# Side-chain replacements in a minibinder against Ferrimonas NapF

The target was the ferredoxin-type protein NapF from Ferrimonas.

Target sequence: MARSPLWRRASGRKAQVMRMPHLVSEEEFVDGCTRCHQCLSSCETGVIVIGDGGFPELDFDKAECSFCGQCAAACGEPLFRDSEQSPWPYRVALDDTCLTLQGIECRSCADACELAAISFKPSIGISHPILSAACNGCGACLSRCPSQSLSLQIPKEPVHD

Starting binder: SHYHLPRAKKLPNGNIKLYMESYDDNREFLFGIEVEKKEKYARAKAEILAIYKEDGVEVEKEVDVDLNFPKRGLSVQSIHDRHLEEAKRRLGLN

Backbone model:
């Protein structure tokens, strides 16, 4: 009991609520969603969970989005935009708690990235991750980061499509 | 052996606290490791709880392992592996 501090999850950083890719605006979604949860049931990765108010949301602590489109196909309401459009504007961002900035080698984020959007260049000391516009915002790297130093954000400038 | 998804946070004193769970030969090891960077090396003080069966009965053993690491090659993997190996040695496990 008193030894519980040995075993502490480094969790609890609350992300902004994110919805499925290609979804209409948040206002339209809340107005039109029937909370049938067919999107959650069809999700290949399990990234879709039941959120506040019974509305589906994404939880990147355990899974990523594969952009398979099954949530859109399962939805009986006109809540998803054209699949040929960009799925969402989110891209990965890194904060200053990254282990490499603390002198501990780590490349878990690059190892998780299937698009090679995260790279490490040779350096005199420990190399740090470099994030590129190739990122599609899938979230695969987030759960692999030991220090939870990665998040999905909307960049100030338009990202490459 | 292998470890599951480590978690880390930066402490107010600037040290890094690592939390890990790993399994080795059907034994469970829970790690709380504080990493302090010194001028020429890093020191990692681990509190380890080992949970395993001994003669059919589940036992819990606590061991503290304090190791120094070169700054070159310091990684979550190297920290875990050396601490696990030392914990097993002190507990008489293969």
């Amino acid at each position: 009991m008193a030894r519980s501090p040995l075993w502490r999850r480094a969790s609890g950083r609350k992300a902004q609520v994110m919805r499925m890719p290609h979804l209409v605006s948040e206002e339209e979604f809340v107005d039109g969603c029937t909370r049938c949860h067919q999107c959650l049931s069809s999700c290949e990765t399990g990234v879709i969970v039941i959120g506040d108010g019974g509305f589906p949301e994404l939880d990147f602590d355990k899974a990523e989005c594969s952009f398979c489109g099954q949530c859109a196909a399962a939805c009986g309401e006109p809540l998803f935009r054209d699949s040929e459009q960009s799925p969402w504007p989110y891209r990965v961002a890194l904060d200053d708690t990254c282990l490499t900035l603390q002198g501990i080698e780590c490349r878990s984020c690059a190892d998780a990235c299937e698009l090679a959007a995260i790279s490490f260049k040779p350096s005199i000391g420990i190399s740090h991750p470099i994030l590129s516009a190739a990122c599609n915002g899938c979230g695969a790297c987030l759960s692999r980061c030991p220090s939870q130093s990665l998040s999905l954000q909307i960049p100030k400038e338009p990202v490459h499509d | 052996s292998h470890y599951h998804l480590p978690r880390a946070k930066k402490l107010p004193n600037g040290n890094i606290k690592l939390y890990m769970e790993s399994y080795d030969d059907n034994r469970e090891f829970l790690f709380g490791i504080e990493v302090e960077k010194k001028e020429k090396y890093a020191r990692a003080k681990a509190e380890i709880l080992a949970i395993y069966k001994e003669d059919g009965v589940e036992v819990e053993k606590e061991v503290d392992v304090d190791l120094n690491f070169p700054k070159r090659g310091l990684s979550v993997q190297s920290i875990h592996d050396r601490h696990l190996e030392e914990a097993k040695r002190r507990l008489g496990l293969n």

All structures and binding outcomes here are computer predictions, not measurements.

## Contacts with target R3 and I104

Step 1. As a result of E21A+E62D, predicted affinity fell sharply, and the starting binder was kept. Binder E62, on strand 5, had formed a salt bridge with target R3, while E21, on strand 2, had no consistent contact. The variant could not be placed reliably. Aspartate keeps the charge but may be too short to reach R3, although neither replacement was tested alone.

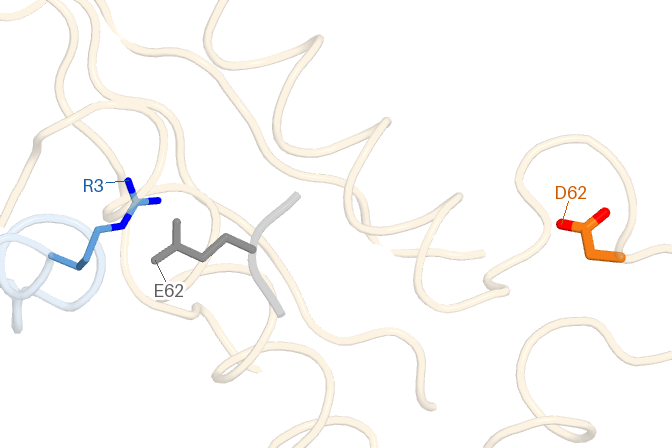
E62D near target R3, overlaid on the earlier pose, with the old side chain gray, the new one orange and target residues blue. Each close-up shows one of several predicted models, with close polar atoms joined by dashes; some don't hold up in repeat predictions, and the text doesn't count them.

Step 2. Once L74R was made, the modelled interaction was badly undermined, and the replacement was dropped. Binder L74, in a loop, had rested against target I104 and made a backbone-to-backbone hydrogen bond with target E105. Arginine gave no dependable pose, perhaps because it put a charge against a hydrophobic side chain.

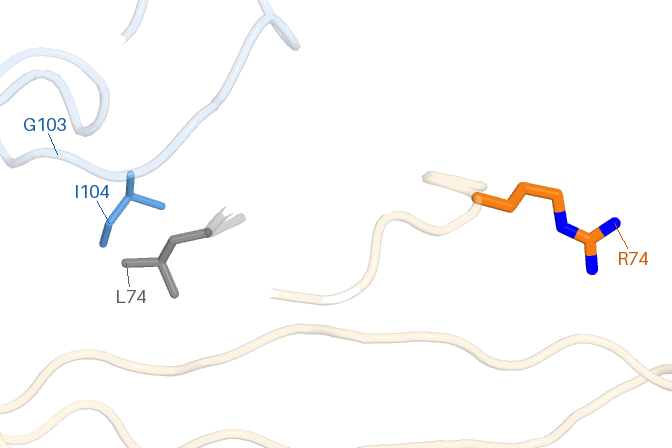
L74R overlaid on the earlier pose, with target G103 and I104.

## Target P146 and the binder's loops

Step 3. The A8L variant showed greatly reduced predicted binding and was set aside. Binder A8, on strand 1, had nestled against target L99, P146 and S147, with its backbone hydrogen-bonded to that of P146. Leucine left the placement uncertain. Such a close backbone approach probably leaves room for little more than a methyl group.

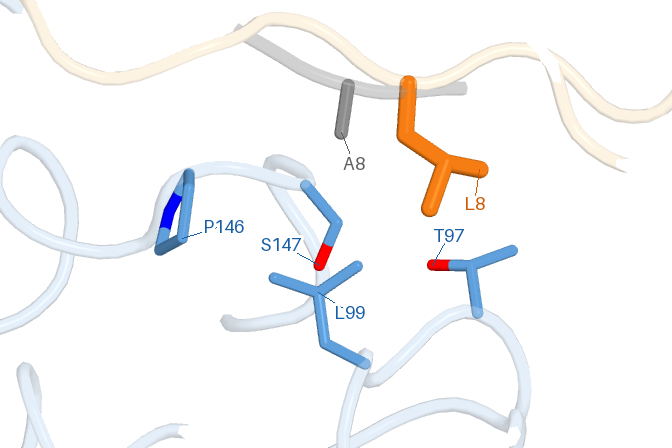
A8L with target T97, L99, P146 and S147.

Step 4. P6V was modelled next and appeared to impair binding, so proline stayed. Binder P6, in the loop before strand 1, had lain against target P146, whereas valine produced no trustworthy complex. Proline restricts the backbone, which may help line up the strand that follows.

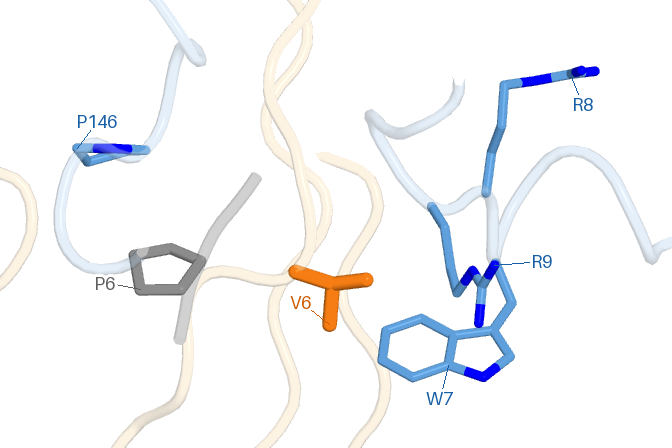
P6V overlaid on the earlier pose, with target W7, R8, R9 and P146.

Step 5. With S75V, the binder was predicted to hold the target far less firmly, and serine was retained. Binder S75, a loop residue, had only grazed target I104 and E105, yet valine gave no reliable pose. That light contact does not explain so large a loss, though a branched side chain might distort the loop.

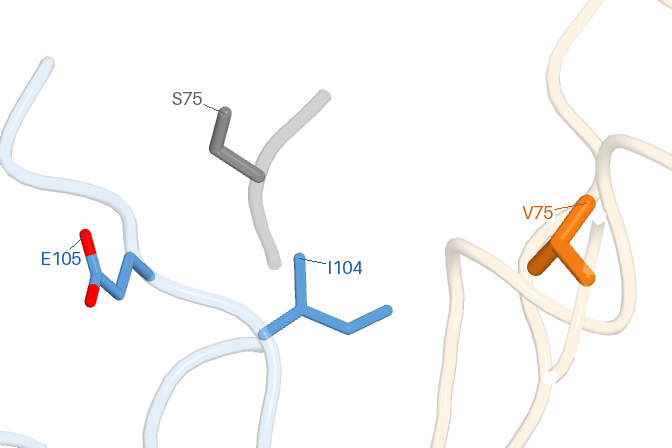
S75V overlaid on the earlier pose, with target I104 and E105.

Step 6. As a result of P6I+G32V, computed affinity decreased, and both were discarded. Binder P6 had contacted target P146, and G32, on strand 3, had just brushed target L6. No convincing pose emerged. The result echoed P6V, suggesting that a branched hydrophobic residue cannot stand in for this proline, but G32V may also have contributed.

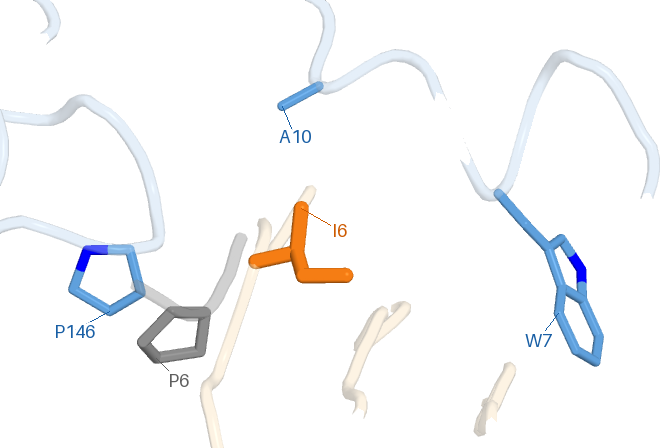
P6I with target W7, A10 and P146.

Step 7. Once K40D was made, the predicted interaction was severely weakened, leaving the starting binder as the best design so far. Binder K40 sat in a loop with no lasting target contact, and the variant could not be positioned with confidence. The contacts offer no explanation, although reversing a charge could disturb the binder itself.

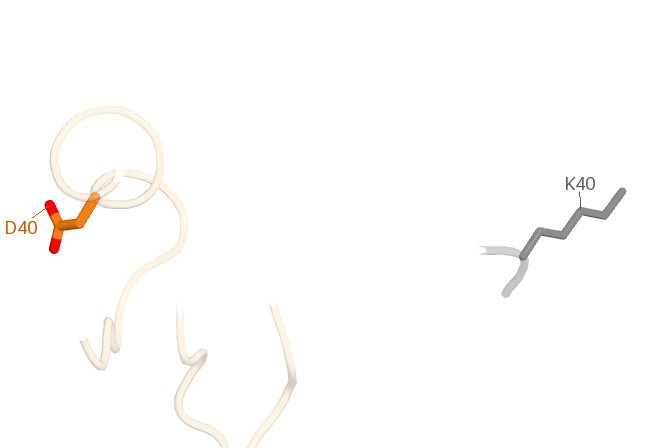
K40D overlaid on the earlier pose, with no target residue near enough to be drawn.

## The strands facing target L99 and Q102

Step 8. The K10Y variant showed improved predicted binding and became the best design so far. Binder K10, on strand 1, had touched and hydrogen-bonded to target Q102. Tyrosine instead lay against target T97 and Q102 and hydrogen-bonded to the T97 backbone, so a broad ring with a polar tip seems to suit this spot. The pose also shifted: binder I16 traded target I104 for L99, and binder V76 gained a backbone-to-backbone hydrogen bond with target E105.

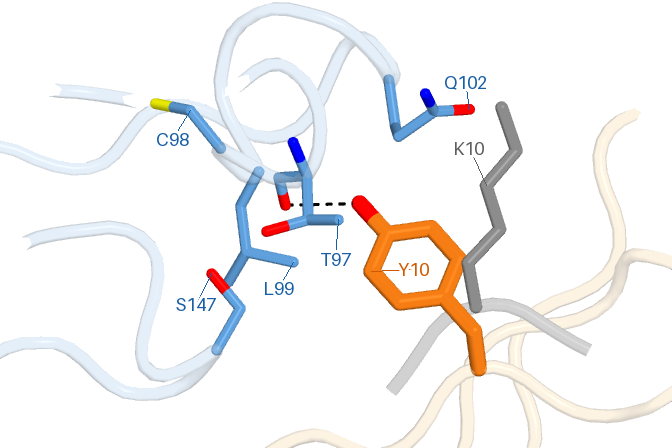
K10Y with target T97, C98, L99, Q102 and S147.

Step 9. Modelling Y10Q+K37Y suggested heavily impaired binding, so the K10Y design was kept. Binder Y10 had bridged target T97 and Q102, while K37, on strand 3, had hydrogen-bonded to target Q102, including its backbone. The variant had no credible pose. Glutamine lacks the ring and tyrosine lacks lysine's flexible, charged tip, so either could have been responsible.

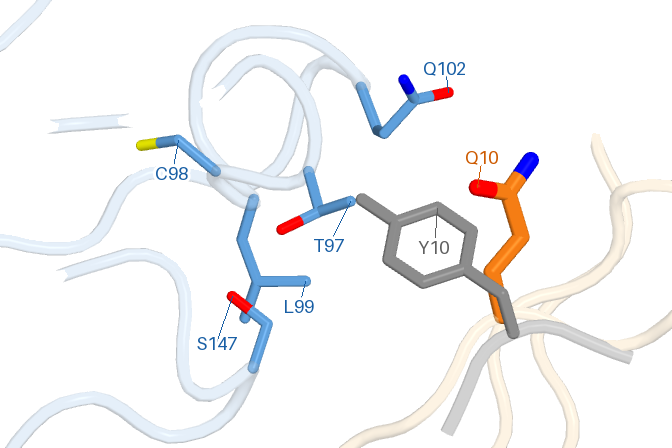
Y10Q overlaid on the earlier pose, with target T97, C98, L99, Q102 and S147.

Step 10. With L18F, the binder was expected to hold the target more firmly, and the replacement was carried forward alongside K10Y. Binder L18, on strand 2, had scarcely reached target L99. Phenylalanine pressed against both L99 and I104 of the target, and binder V76 gained contact with target C106. The larger ring probably filled hydrophobic space that leucine had left open.

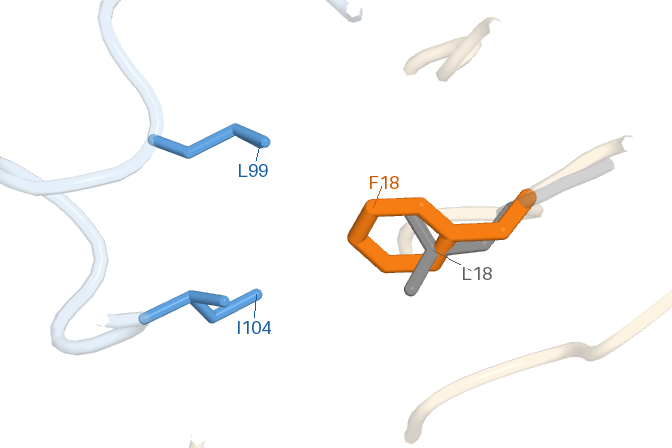
L18F with target L99 and I104.

## Along target residues 99–105 and 143–148

Step 11. After L74I, predicted affinity held about level, and the replacement was not adopted. At binder position 74, isoleucine kept the backbone hydrogen bond with target E105 but lost leucine's packing against target I104. That packing therefore looked dispensable, and the failure of arginine more likely reflected its charge or length.

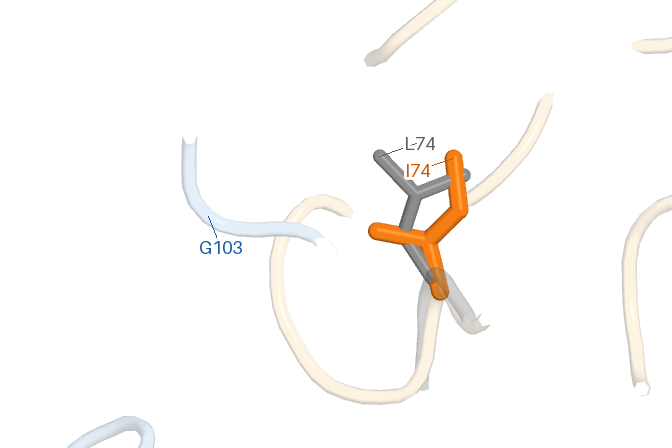
L74I near target G103, with the old binder overlaid on the new pose.

Step 12. Once A8L+I16L was made, the computed interaction was strongly undermined, and both were rejected. Binder A8 had fitted against target L99, P146 and S147, and I16, on strand 2, against target L99 and Q102. The complex could no longer be modelled reliably. A8L had been similarly damaging alone, so this step said little about I16L.

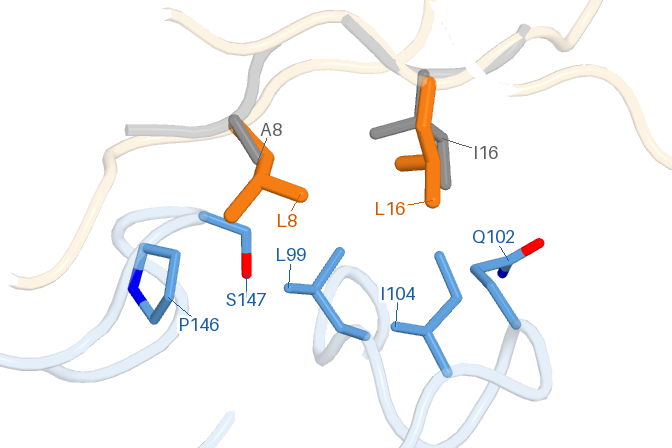
A8L+I16L overlaid on the earlier pose, with target L99, Q102, I104, P146 and S147.

Step 13. The R7Y+L74M variant showed essentially unchanged predicted binding and was not carried forward. On binder strand 1, R7 had hydrogen-bonded to the backbone of target S143, whereas tyrosine leaned on target Q148. Binder M74 kept the backbone bond to target E105 without the I104 packing, and binder Y19 gained contact with target W7. The gains may have offset the losses, or the lost contacts may have mattered little.

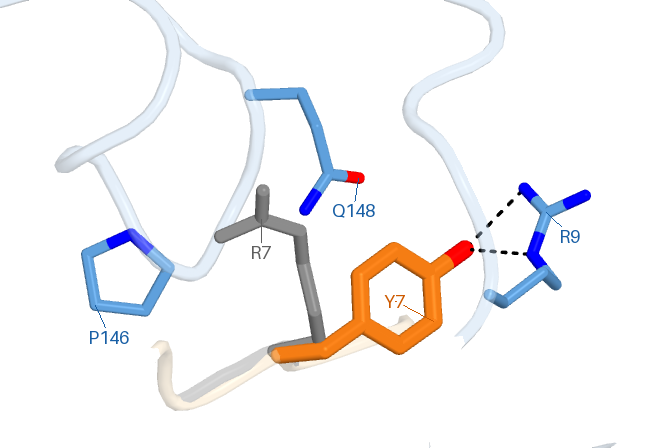
R7Y with target R9, P146 and Q148, the old binder overlaid on the new pose.

Step 14. S75D appeared to impair binding in the model, so serine stayed. Binder S75 by now rested against target E105, and aspartate did too, but the pose shifted. Binder P6 lost target P146, and binder A8 lost target L99. Repulsion between the neighboring carboxylates is a plausible cause. Together with S75V, this suggested a need for something small, polar and uncharged.

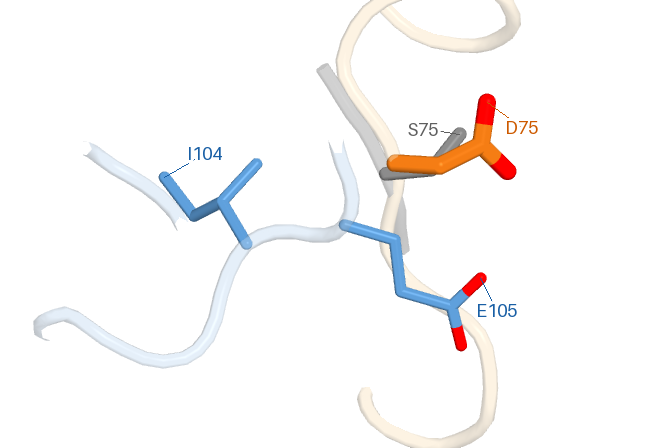
S75D with target I104 and E105, the old binder overlaid on the new pose.

Step 15. With K37A+I79G, the binder was predicted to grip the target less firmly, and the pair was dropped. Binder K37 had hydrogen-bonded to target Q102, which alanine hardly reached. Binder I79, in helix 1, had skimmed target I104, while glycine made no persistent contact. The binder adopted a different pose. Losing the lysine's bonding could explain the decline, but so could glycine loosening the helix.

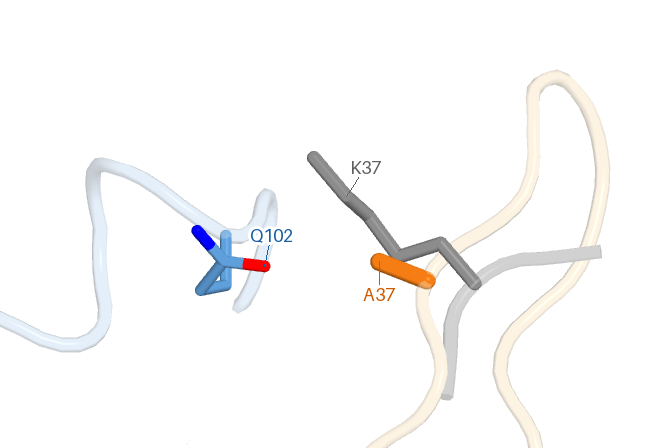
K37A with target Q102, the old binder overlaid on the new pose.

## Beside target R144

Step 16. As a result of L5Y+L84F, predicted affinity increased, and both were kept. Binder L5, in the N-terminal loop, had only glanced off target S143 and R144. Tyrosine settled against R144, while binder P6 lost its contact with target P146. Binder position 84, in helix 1, had no stable target contact before or after. Aromatic rings pair well with arginine, making Y5 an attractive explanation, but an indirect effect of F84 could not be excluded.

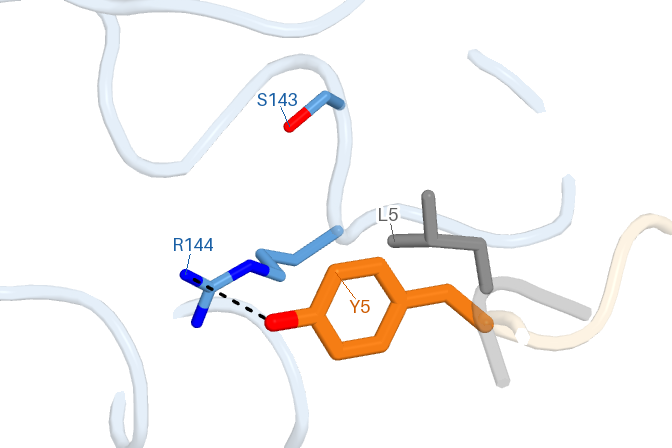
L5Y with target S143 and R144.

## What this target wants from a binder

The best design overall combined L5Y+K10Y+L18F+L84F. Its modelled interface was confident, and its predicted binding was far better than that of the starting binder.

Final binder: SHYHYPRAKYLPNGNIKFYMESYDDNREFLFGIEVEKKEKYARAKAEILAIYKEDGVEVEKEVDVDLNFPKRGLSVQSIHDRHFEEAKRRLGLN

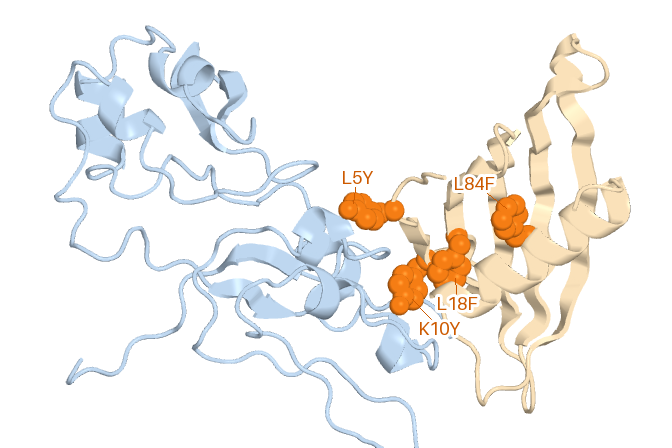
The whole final complex, with the target pale blue, the binder pale orange and side chains that differ from the start as orange spheres.

The predictions favor aromatic side chains where the binder can reach more target surface. The clearest cases are binder Y10, against target T97 and Q102, and binder F18, against target L99 and I104, with binder I16 packing alongside. Binder Y5 against target R144 is also favored, though it was tested only together with F84.

Where the backbones meet, the predictions favor small side chains at binder positions 8 and 75: alanine beside target P146 and neutral serine beside target E105. The backbones of binder residues 74 and 76 should stay paired with E105, and position 74 appears to accept leucine, isoleucine or methionine. Binder K37, bonded to target Q102, seems worth keeping, although it was never changed alone.

The models argue against bulk at binder position 8, arginine at 74, valine or aspartate at 75, and aspartate at 40. They also favor keeping binder P6, whose value may lie in shaping the loop, since its target contact was absent from the best design.